The target is a DUF2267 domain-containing protein from Rubrobacteraceae.

Target sequence: MQYEEFIDRVQQRAGLDSFSEAEETTQAVLTTLGEYLVGGEGLDLASQLPQGLAEHLRREPPDRPMIYSFPDFLQEIGEREGVNTDEASAHAHAVVSVLQEAVSEGEMDDVRRQFPSEFDPLFD

Starting minibinder: QRLTYRERYKRYNPEGKEIYLRMSEFAEKIQLLIVDLREQGEDELADEIHASAVEIQKEFFRLLRKYV

Here is the predicted structure of the unmutated complex.
């Protein structure tokens, strides 16, 4: 899946008014996701995405995350976008739904395995 | 106003930055343990350890406030 198609799908599913807003939402979600993933999984995920998306998943020091609860994960996304947690939840779901279409099923299984059950709504 | 973890890191003095990085290494090891437990089918234990790790992490950030 190419960069522009990914962002177009995010815009449609998140109900965002512009391509630029969808880019910001995607960056916020993928950056927060990349801070959570361990064991090189963020790099494996990035390898299946175009460079404009992959870069958000590649951690640079000091990007190494602390452990997120699901509410804190959403709150972090909301702070990055400047939206409330309910909006961040909808945006995170939209981005992850497009991500599940863009990458292999095996890769998404590996990603899901890193999250506690409270995160299940993110992947539904 | 709540800061992101990256914004908090930028504010720490050199000692605080070092403690933050070591804490991040420890958090990574706990996450890898949690993943291993899920692979073994120990999902409930993994979730409980994850919840405890979140609380420990919050305490670390509270203590690091003095290293700004």
């Amino acid at each position: 899946m190419q960069y522009e198609e990914f962002i177009d799908r995010v815009q449609q599913r998140a109900g965002l008014d512009s391509f630029s807003e969808a880019e910001e939402t995607t960056q916020a979600v993928l950056t927060t996701l990349g801070e959570y993933l361990v064991g090189g999984e963020g790099l494996d995920l990035a390898s299946q995405l175009p460079q404009g998306l992959a870069e958000h998943l590649r951690r640079e020091p000091p990007d190494r995350p602390m452990i997120y609860s699901f509410p804190d994960f959403l709150q972090e996304i909301g702070e990055r976008e400047g939206v409330n947690t309910d909006e961040a939840s909808a945006h995170a779901h939209a981005v992850v739904s497009v991500l599940q279409e863009a990458v292999s099923e095996g890769e998404m299984d590996d990603v899901r395995r890193q999250f506690p059950s409270e995160f299940d709504p993110l992947f539904d | 106003q709540r800061l992101t973890y990256r914004e908090r890191y930028k504010r720490y003095n050199p000692e605080g930055k070092e403690i933050y990085l070591r804490m991040s290494e420890f958090a990574e090891k706990i996450q890898l343990l949690i993943v291993d437990l899920r692979e073994q089918g120990e999902d409930e234990l993994a979730d409980e350890i994850h919840a405890s790790a979140v609380e420990i992490q919050k305490e670390f950030f509270r203590l690091l406030r003095k290293y700004v």

All structures and outcomes here were computed, so they are predictions rather than measurements.

## Mutant 1: R38->L/F61->V

Binder R38, in helix 2, hydrogen-bonded to the backbone of target R113 and leaned on P116. Binder F61, in helix 3, touched target M66. With both mutations, predicted binding improved, and they were carried forward. L38 settled against target Q114 and F115, while V61 made no lasting contact. Leucine may suit this partly nonpolar patch, though neither mutation was tested alone.

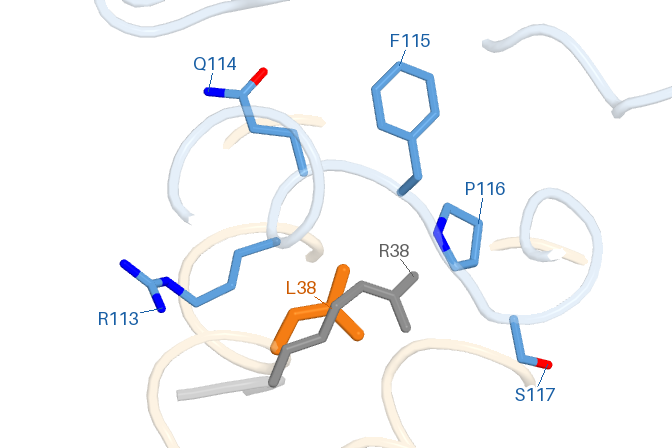
R38->L beside target residues R113 to S117, with the old side chain gray, the new one orange and the target blue. These views use one predicted model apiece and draw its polar contacts as dashes; some don't hold up in repeat predictions, and the text doesn't count them.

## Mutant 2: L21->F/A27->R

In binder helix 2, L21 touched target P62 and A27 touched target M66. Predicted affinity fell below that of the best design so far. F21 lay against target R64, and R27 reached I67 and hydrogen-bonded to the P65 backbone. Binder Q57 lost its packing on target M66, so the larger residues may have crowded this loop.

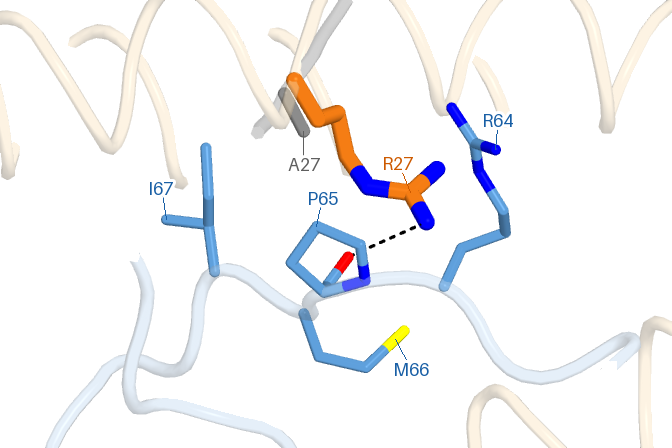
A27->R with target R64, P65, M66 and I67.

## Mutant 3: E28->P/I34->E

Binder E28 formed a salt bridge with target R59, and binder I34 grazed target I67. Introduced into the best design so far, the pair produced a predicted loss in binding. The bridge disappeared, and both new residues only brushed the target. Proline lacks the backbone NH that a helix needs, so it may also have strained helix 2.

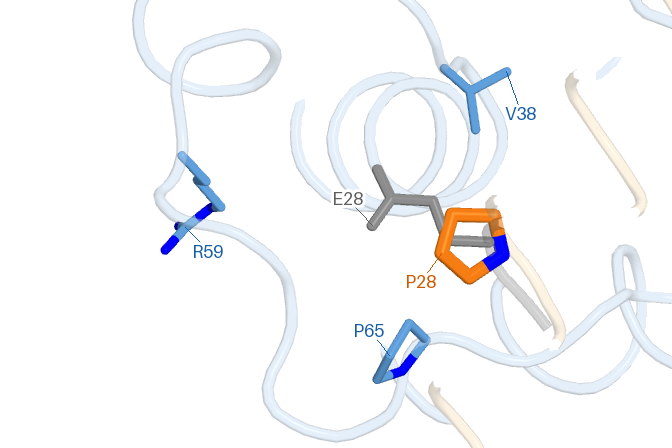
E28->P with target V38, R59 and P65.

## Mutant 4: Y9->F/L32->F

Binder Y9, in helix 1, skimmed target D63, while binder L32 rested on target V38. Introducing the phenylalanines kept predicted affinity about the same, and they were not retained. F9 had no stable contact, and F32 covered target V38 and G39. Leucine apparently supplied enough nonpolar surface already.

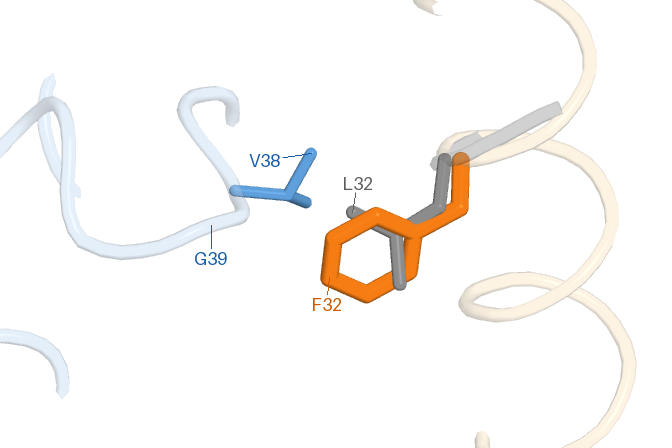
L32->F with target V38 and G39.

## Mutant 5: V54->F

Binder V54, in helix 3, sat against target S69. For phenylalanine here, the computed verdict was unfavorable. The ring spread over target I67, Y68, S69 and D72, but binder R6 lost its salt bridge to target E76, and binder H50 its hydrogen bond to target E118. The added bulk probably disturbed the fit elsewhere.

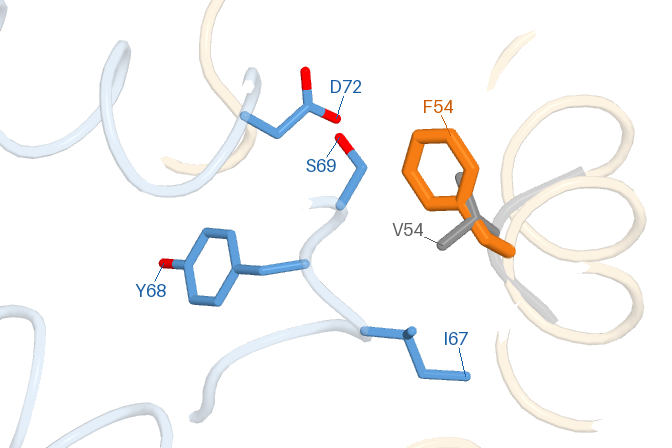
V54->F with target I67, Y68, S69 and D72.

## Mutant 6: D47->Y

Binder D47, in helix 3, hydrogen-bonded to both the side chain and backbone of target S117. With tyrosine there, predicted binding weakened. Y47 lay on target P116 and S117 and kept the side-chain bond, but lost the backbone one. A short carboxylate seems better shaped to engage both.

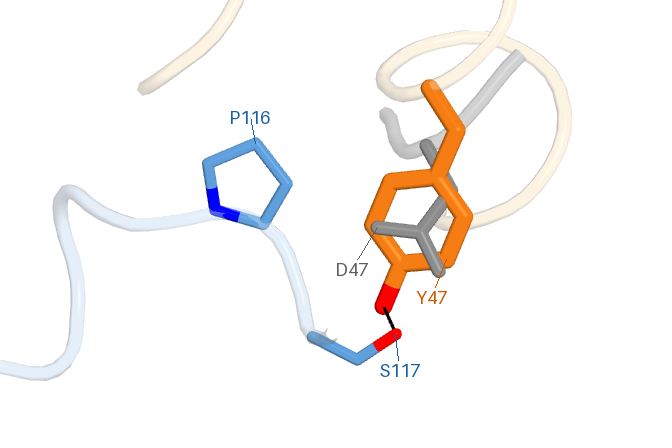
D47->Y with target P116 and S117.

## Mutant 7: Y9->D/F60->M

Binder Y9 only skimmed target D63, and binder F60, in helix 3, had no persistent target contact. Predicted affinity went down. D9 formed a salt bridge with target R64 and M60 stayed off the interface, but the binder shifted, losing the hold of its R2 on target D72 and Q75. The original aromatics may have supported the binder's own fold.

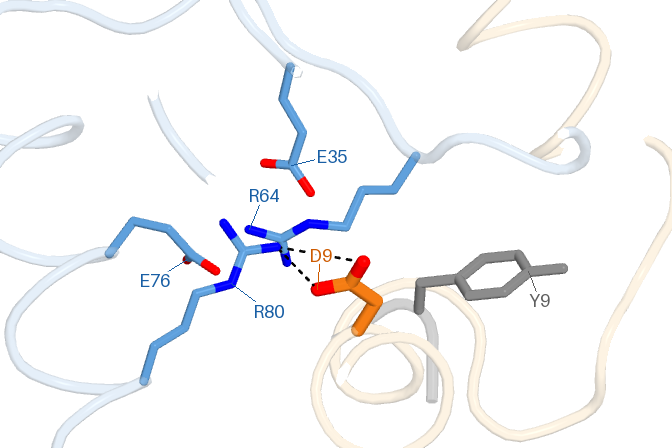
Y9->D, with the old binder laid onto the new pose, and target E35, R64, E76 and R80.

## Mutant 8: E7->P/E28->D

Binder E7, in helix 1, lay against the like-charged target E79, and binder E28 paired with target R59. These mutations produced a loss in modelled binding. P7 grazed target D63, the shorter D28 touched P65 without keeping the bridge, and the binder moved. Both residues form helices less readily than glutamate, so either could be responsible.

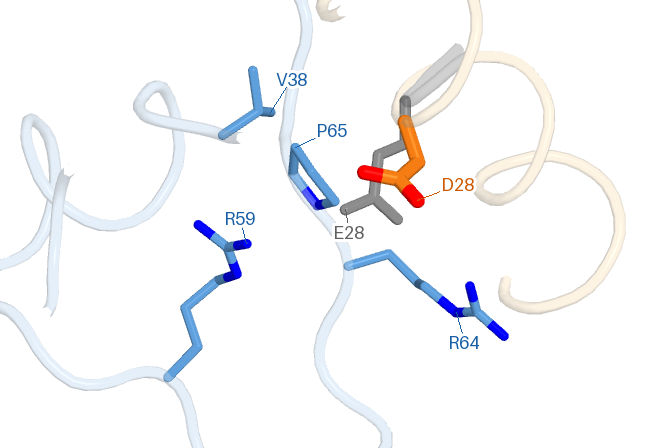
E28->D with target V38, R59, R64 and P65.

## Mutant 9: L3->A/L38->Y

Binder L3, in the N-terminal loop, brushed target Q75, and binder L38 nestled against target Q114 and F115. Introducing the pair lowered predicted affinity. A3 still brushed Q75, while Y38 traded Q114 for P116, and binder H50 lost its bond to target E118. The ring may fit less well than leucine, although L3->A could have contributed.

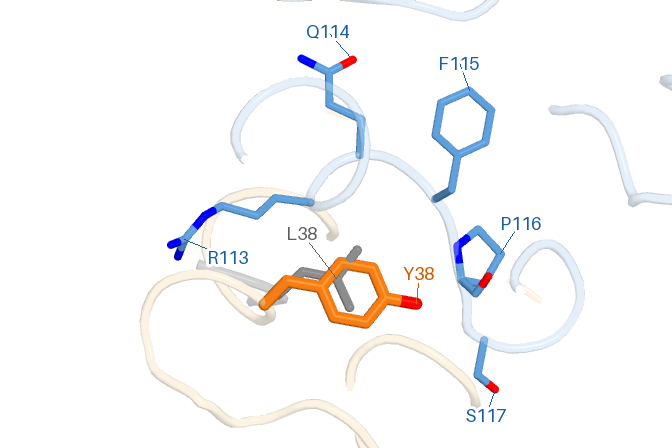
L38->Y with target residues R113 to S117.

## Mutant 10: T4->E/Q57->N

Binder T4 lay against target Q75, E76 and E79, hydrogen-bonding to E76. Binder Q57 covered target M66 and I67 and bonded to the I67 backbone. The predicted effect on binding was unfavorable. E4 lost contact, N57 kept only the backbone bond, and the binder shifted. Target glutamates probably repelled E4, and asparagine may be too short to pack here.

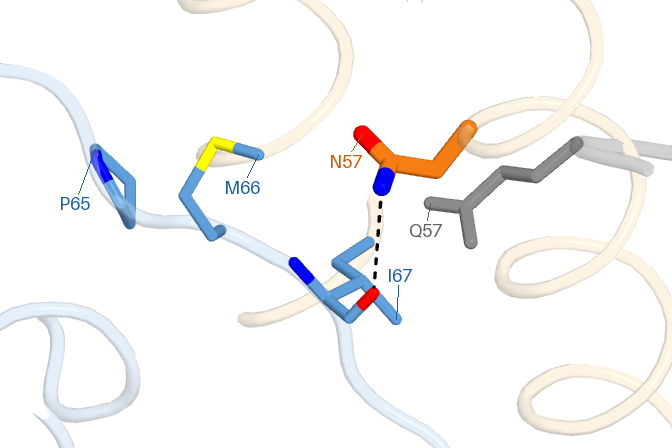
Q57->N with target P65, M66 and I67.

## Mutant 11: L3->M

Binder L3 made only glancing contact with target Q75. With methionine in its place, predicted binding stayed about the same, and leucine was kept. M3 touched Q75 just as lightly, suggesting that this side chain adds little to the interface.

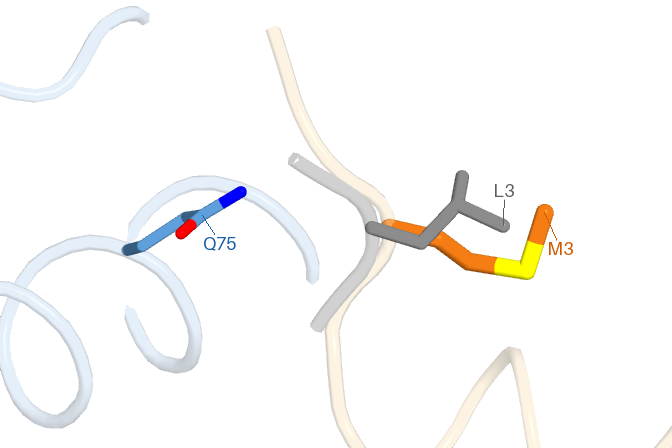
L3->M with target Q75.

## Mutant 12: Q31->R/K58->R

Binder Q31, in helix 2, hydrogen-bonded to target Y36 and touched V38. Binder K58, in helix 3, had no steady partner in the best design so far. Predicted affinity went up, and both mutations were carried forward.

R31 bonded to the backbones of target E35, Y36 and P65 and lay against V38 and I67, despite the nearby positive charge of target R59. R58 gained a hydrogen bond to target S69 and a salt bridge with D72. Arginine's long reach and branched, hydrogen-donating tip plausibly helped at both sites, but their contributions cannot be separated.

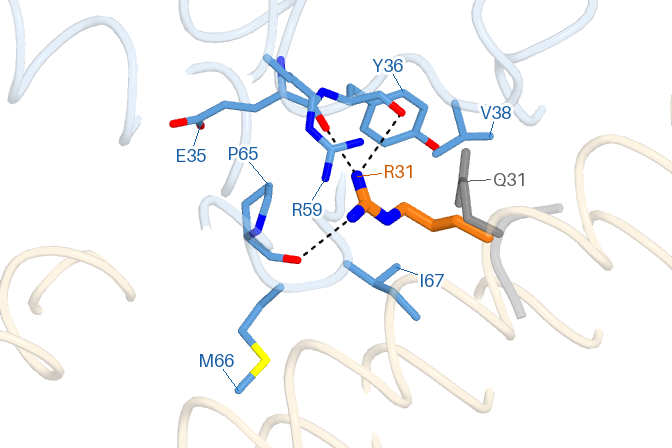
Q31->R with target E35, Y36, V38, R59, P65, M66 and I67.

## Mutant 13: A27->Q

Binder A27 now fitted against target M66 and I67. Introduced into the best design so far, glutamine produced a predicted loss in binding. Q27 kept I67 but lost M66, as the earlier arginine had. Both results suggest that this spot prefers a small nonpolar side chain.

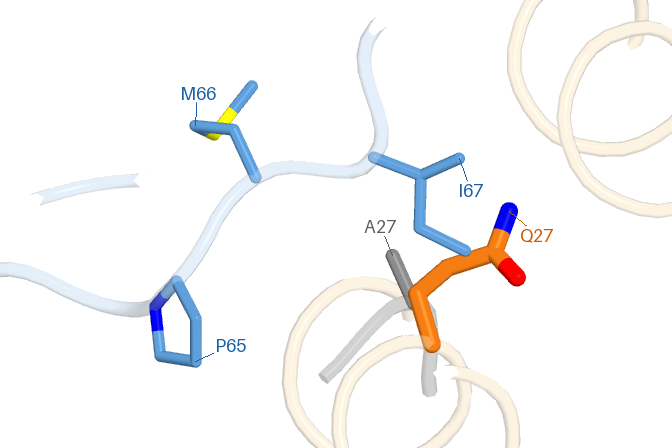
A27->Q with target P65, M66 and I67.

## Mutant 14: E25->R/I30->F

In binder helix 2, E25 formed a salt bridge with target R64, and I30 touched target I67. Introducing these mutations left predicted affinity about level, and they were set aside. R25 lost contact, while F30 still rested on I67. Either the bridge mattered little or the ring offset its loss.

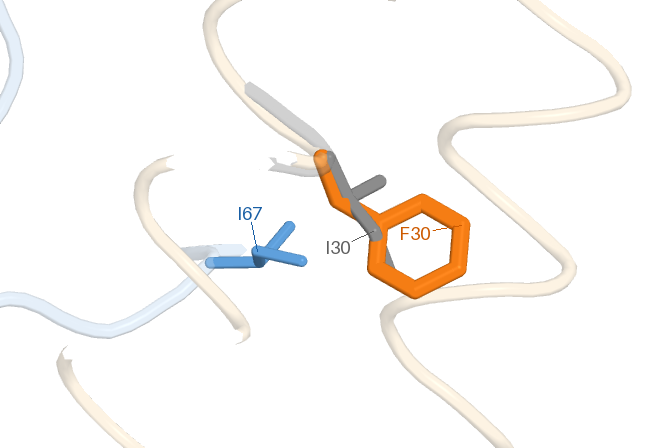
I30->F with target I67.

## Mutant 15: E28->Y

Binder E28 now formed salt bridges with target R59 and R64. For tyrosine here, the computed verdict was favorable, and it joined the best design so far. Y28 packed against target V38 and R64. Binder R31 also rearranged, giving up its bond to target E35, leaving R59 and bonding to the Q114 backbone.

Exposed salt bridges compete with water and often contribute little. Since proline and aspartate also removed the R59 bridge, in mutants that fared worse, the gain probably came from the ring's packing and perhaps the repositioned R31.

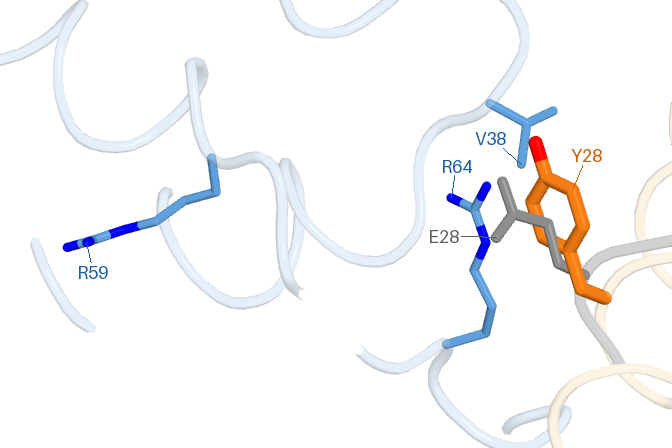
E28->Y with target V38, R59 and R64.

## Mutant 16: S24->A/L63->R

Binder S24, in helix 2, touched target R64, while binder L63, in helix 3, had no lasting target contact. With both replaced, predicted binding was essentially unchanged, and neither mutation was kept. A24 grazed target R64, P65 and M66, and R63 stayed off the interface. The serine hydroxyl seemed dispensable.

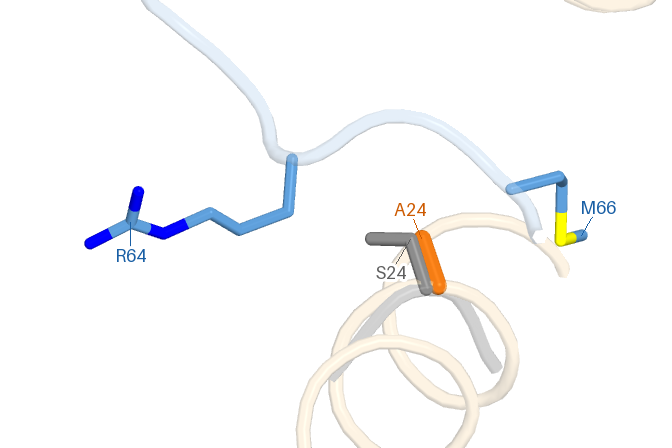
S24->A with target R64 and M66.

## Mutant 17: E7->Q

Binder E7 still lay against the negatively charged target E79. Predicted affinity was flat with glutamine, so glutamate stayed. Q7 replaced the like-charge pairing with a hydrogen bond to E79. The contacts do not explain why this brought no gain.

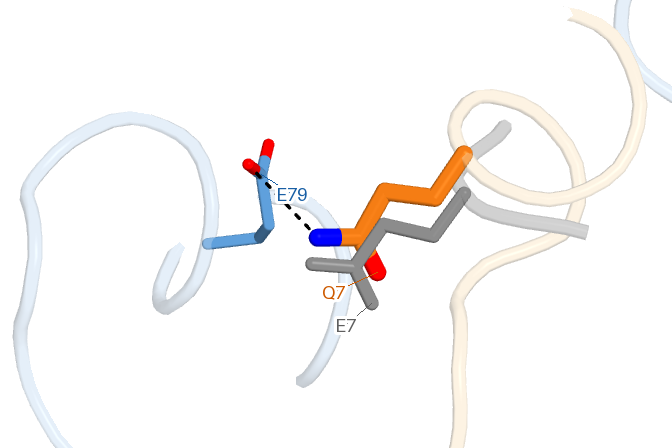
E7->Q with target E79.

## Mutant 18: R31->K/D47->T

Binder R31 bonded to the backbones of target Y36 and Q114, and binder D47 bonded to target S117. These mutations produced a predicted loss in binding and were dropped. K31 kept the bond to Y36 but not to Q114, and T47 only skimmed target P116 and S117. Lost hydrogen bonds at either site could account for the result.

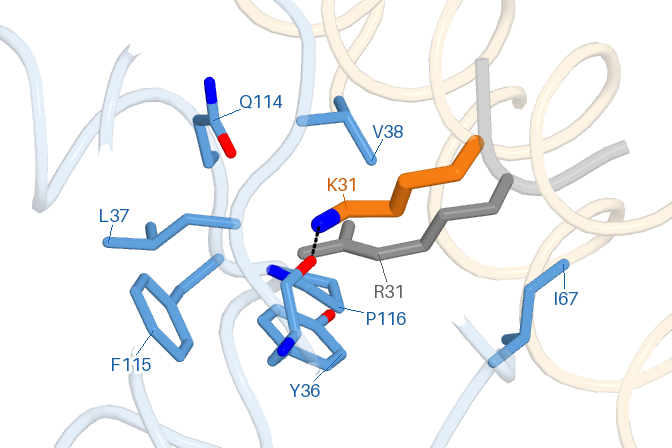
R31->K with target Y36, L37, V38, I67, Q114, F115 and P116.

## The final design and the target's preferences

The best design overall was mutant 15, carrying E28->Y/Q31->R/R38->L/K58->R/F61->V. It was predicted to bind far better than the starting design, with a confidently modelled interface.

Final sequence: QRLTYRERYKRYNPEGKEIYLRMSEFAYKIRLLIVDLLEQGEDELADEIHASAVEIQREFVRLLRKYV

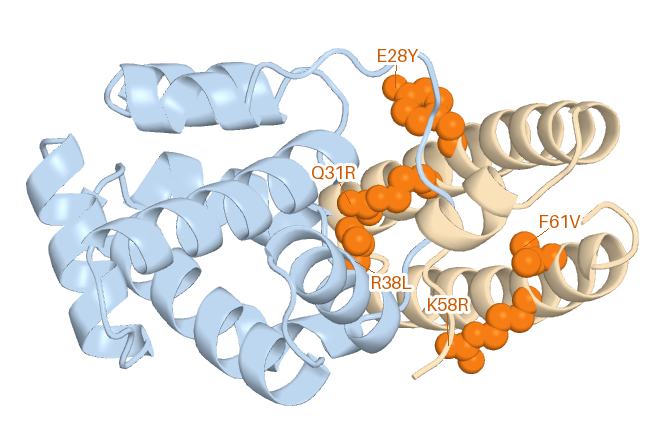
The final complex, with the target pale blue, the binder pale orange and the side chains that differ from the start as orange spheres.

Along binder helix 2, the predictions favor a small A27 against target M66 and I67, an aromatic Y28 against target V38 and R64, and a long R31 donating hydrogen bonds to the target backbone at Y36 and Q114. They also favor an aliphatic L38 against target R113 to P116.

Along helix 3, they favor D47 bonding to target S117, a compact V54 beside target S69, Q57 spanning target M66 and I67, and R58 pairing with target D72. Near the N-terminus, uncharged T4 and positive R6 face the target's acidic E76 region. The preferences at binder positions 27, 28, 47 and 54 are the firmest, because single mutations tested them.

The predictions argue against added bulk at binder positions 27, 47 and 54 and, less certainly, against tyrosine at 38, an acid at 4, a shorter side chain at 57 and prolines within helices.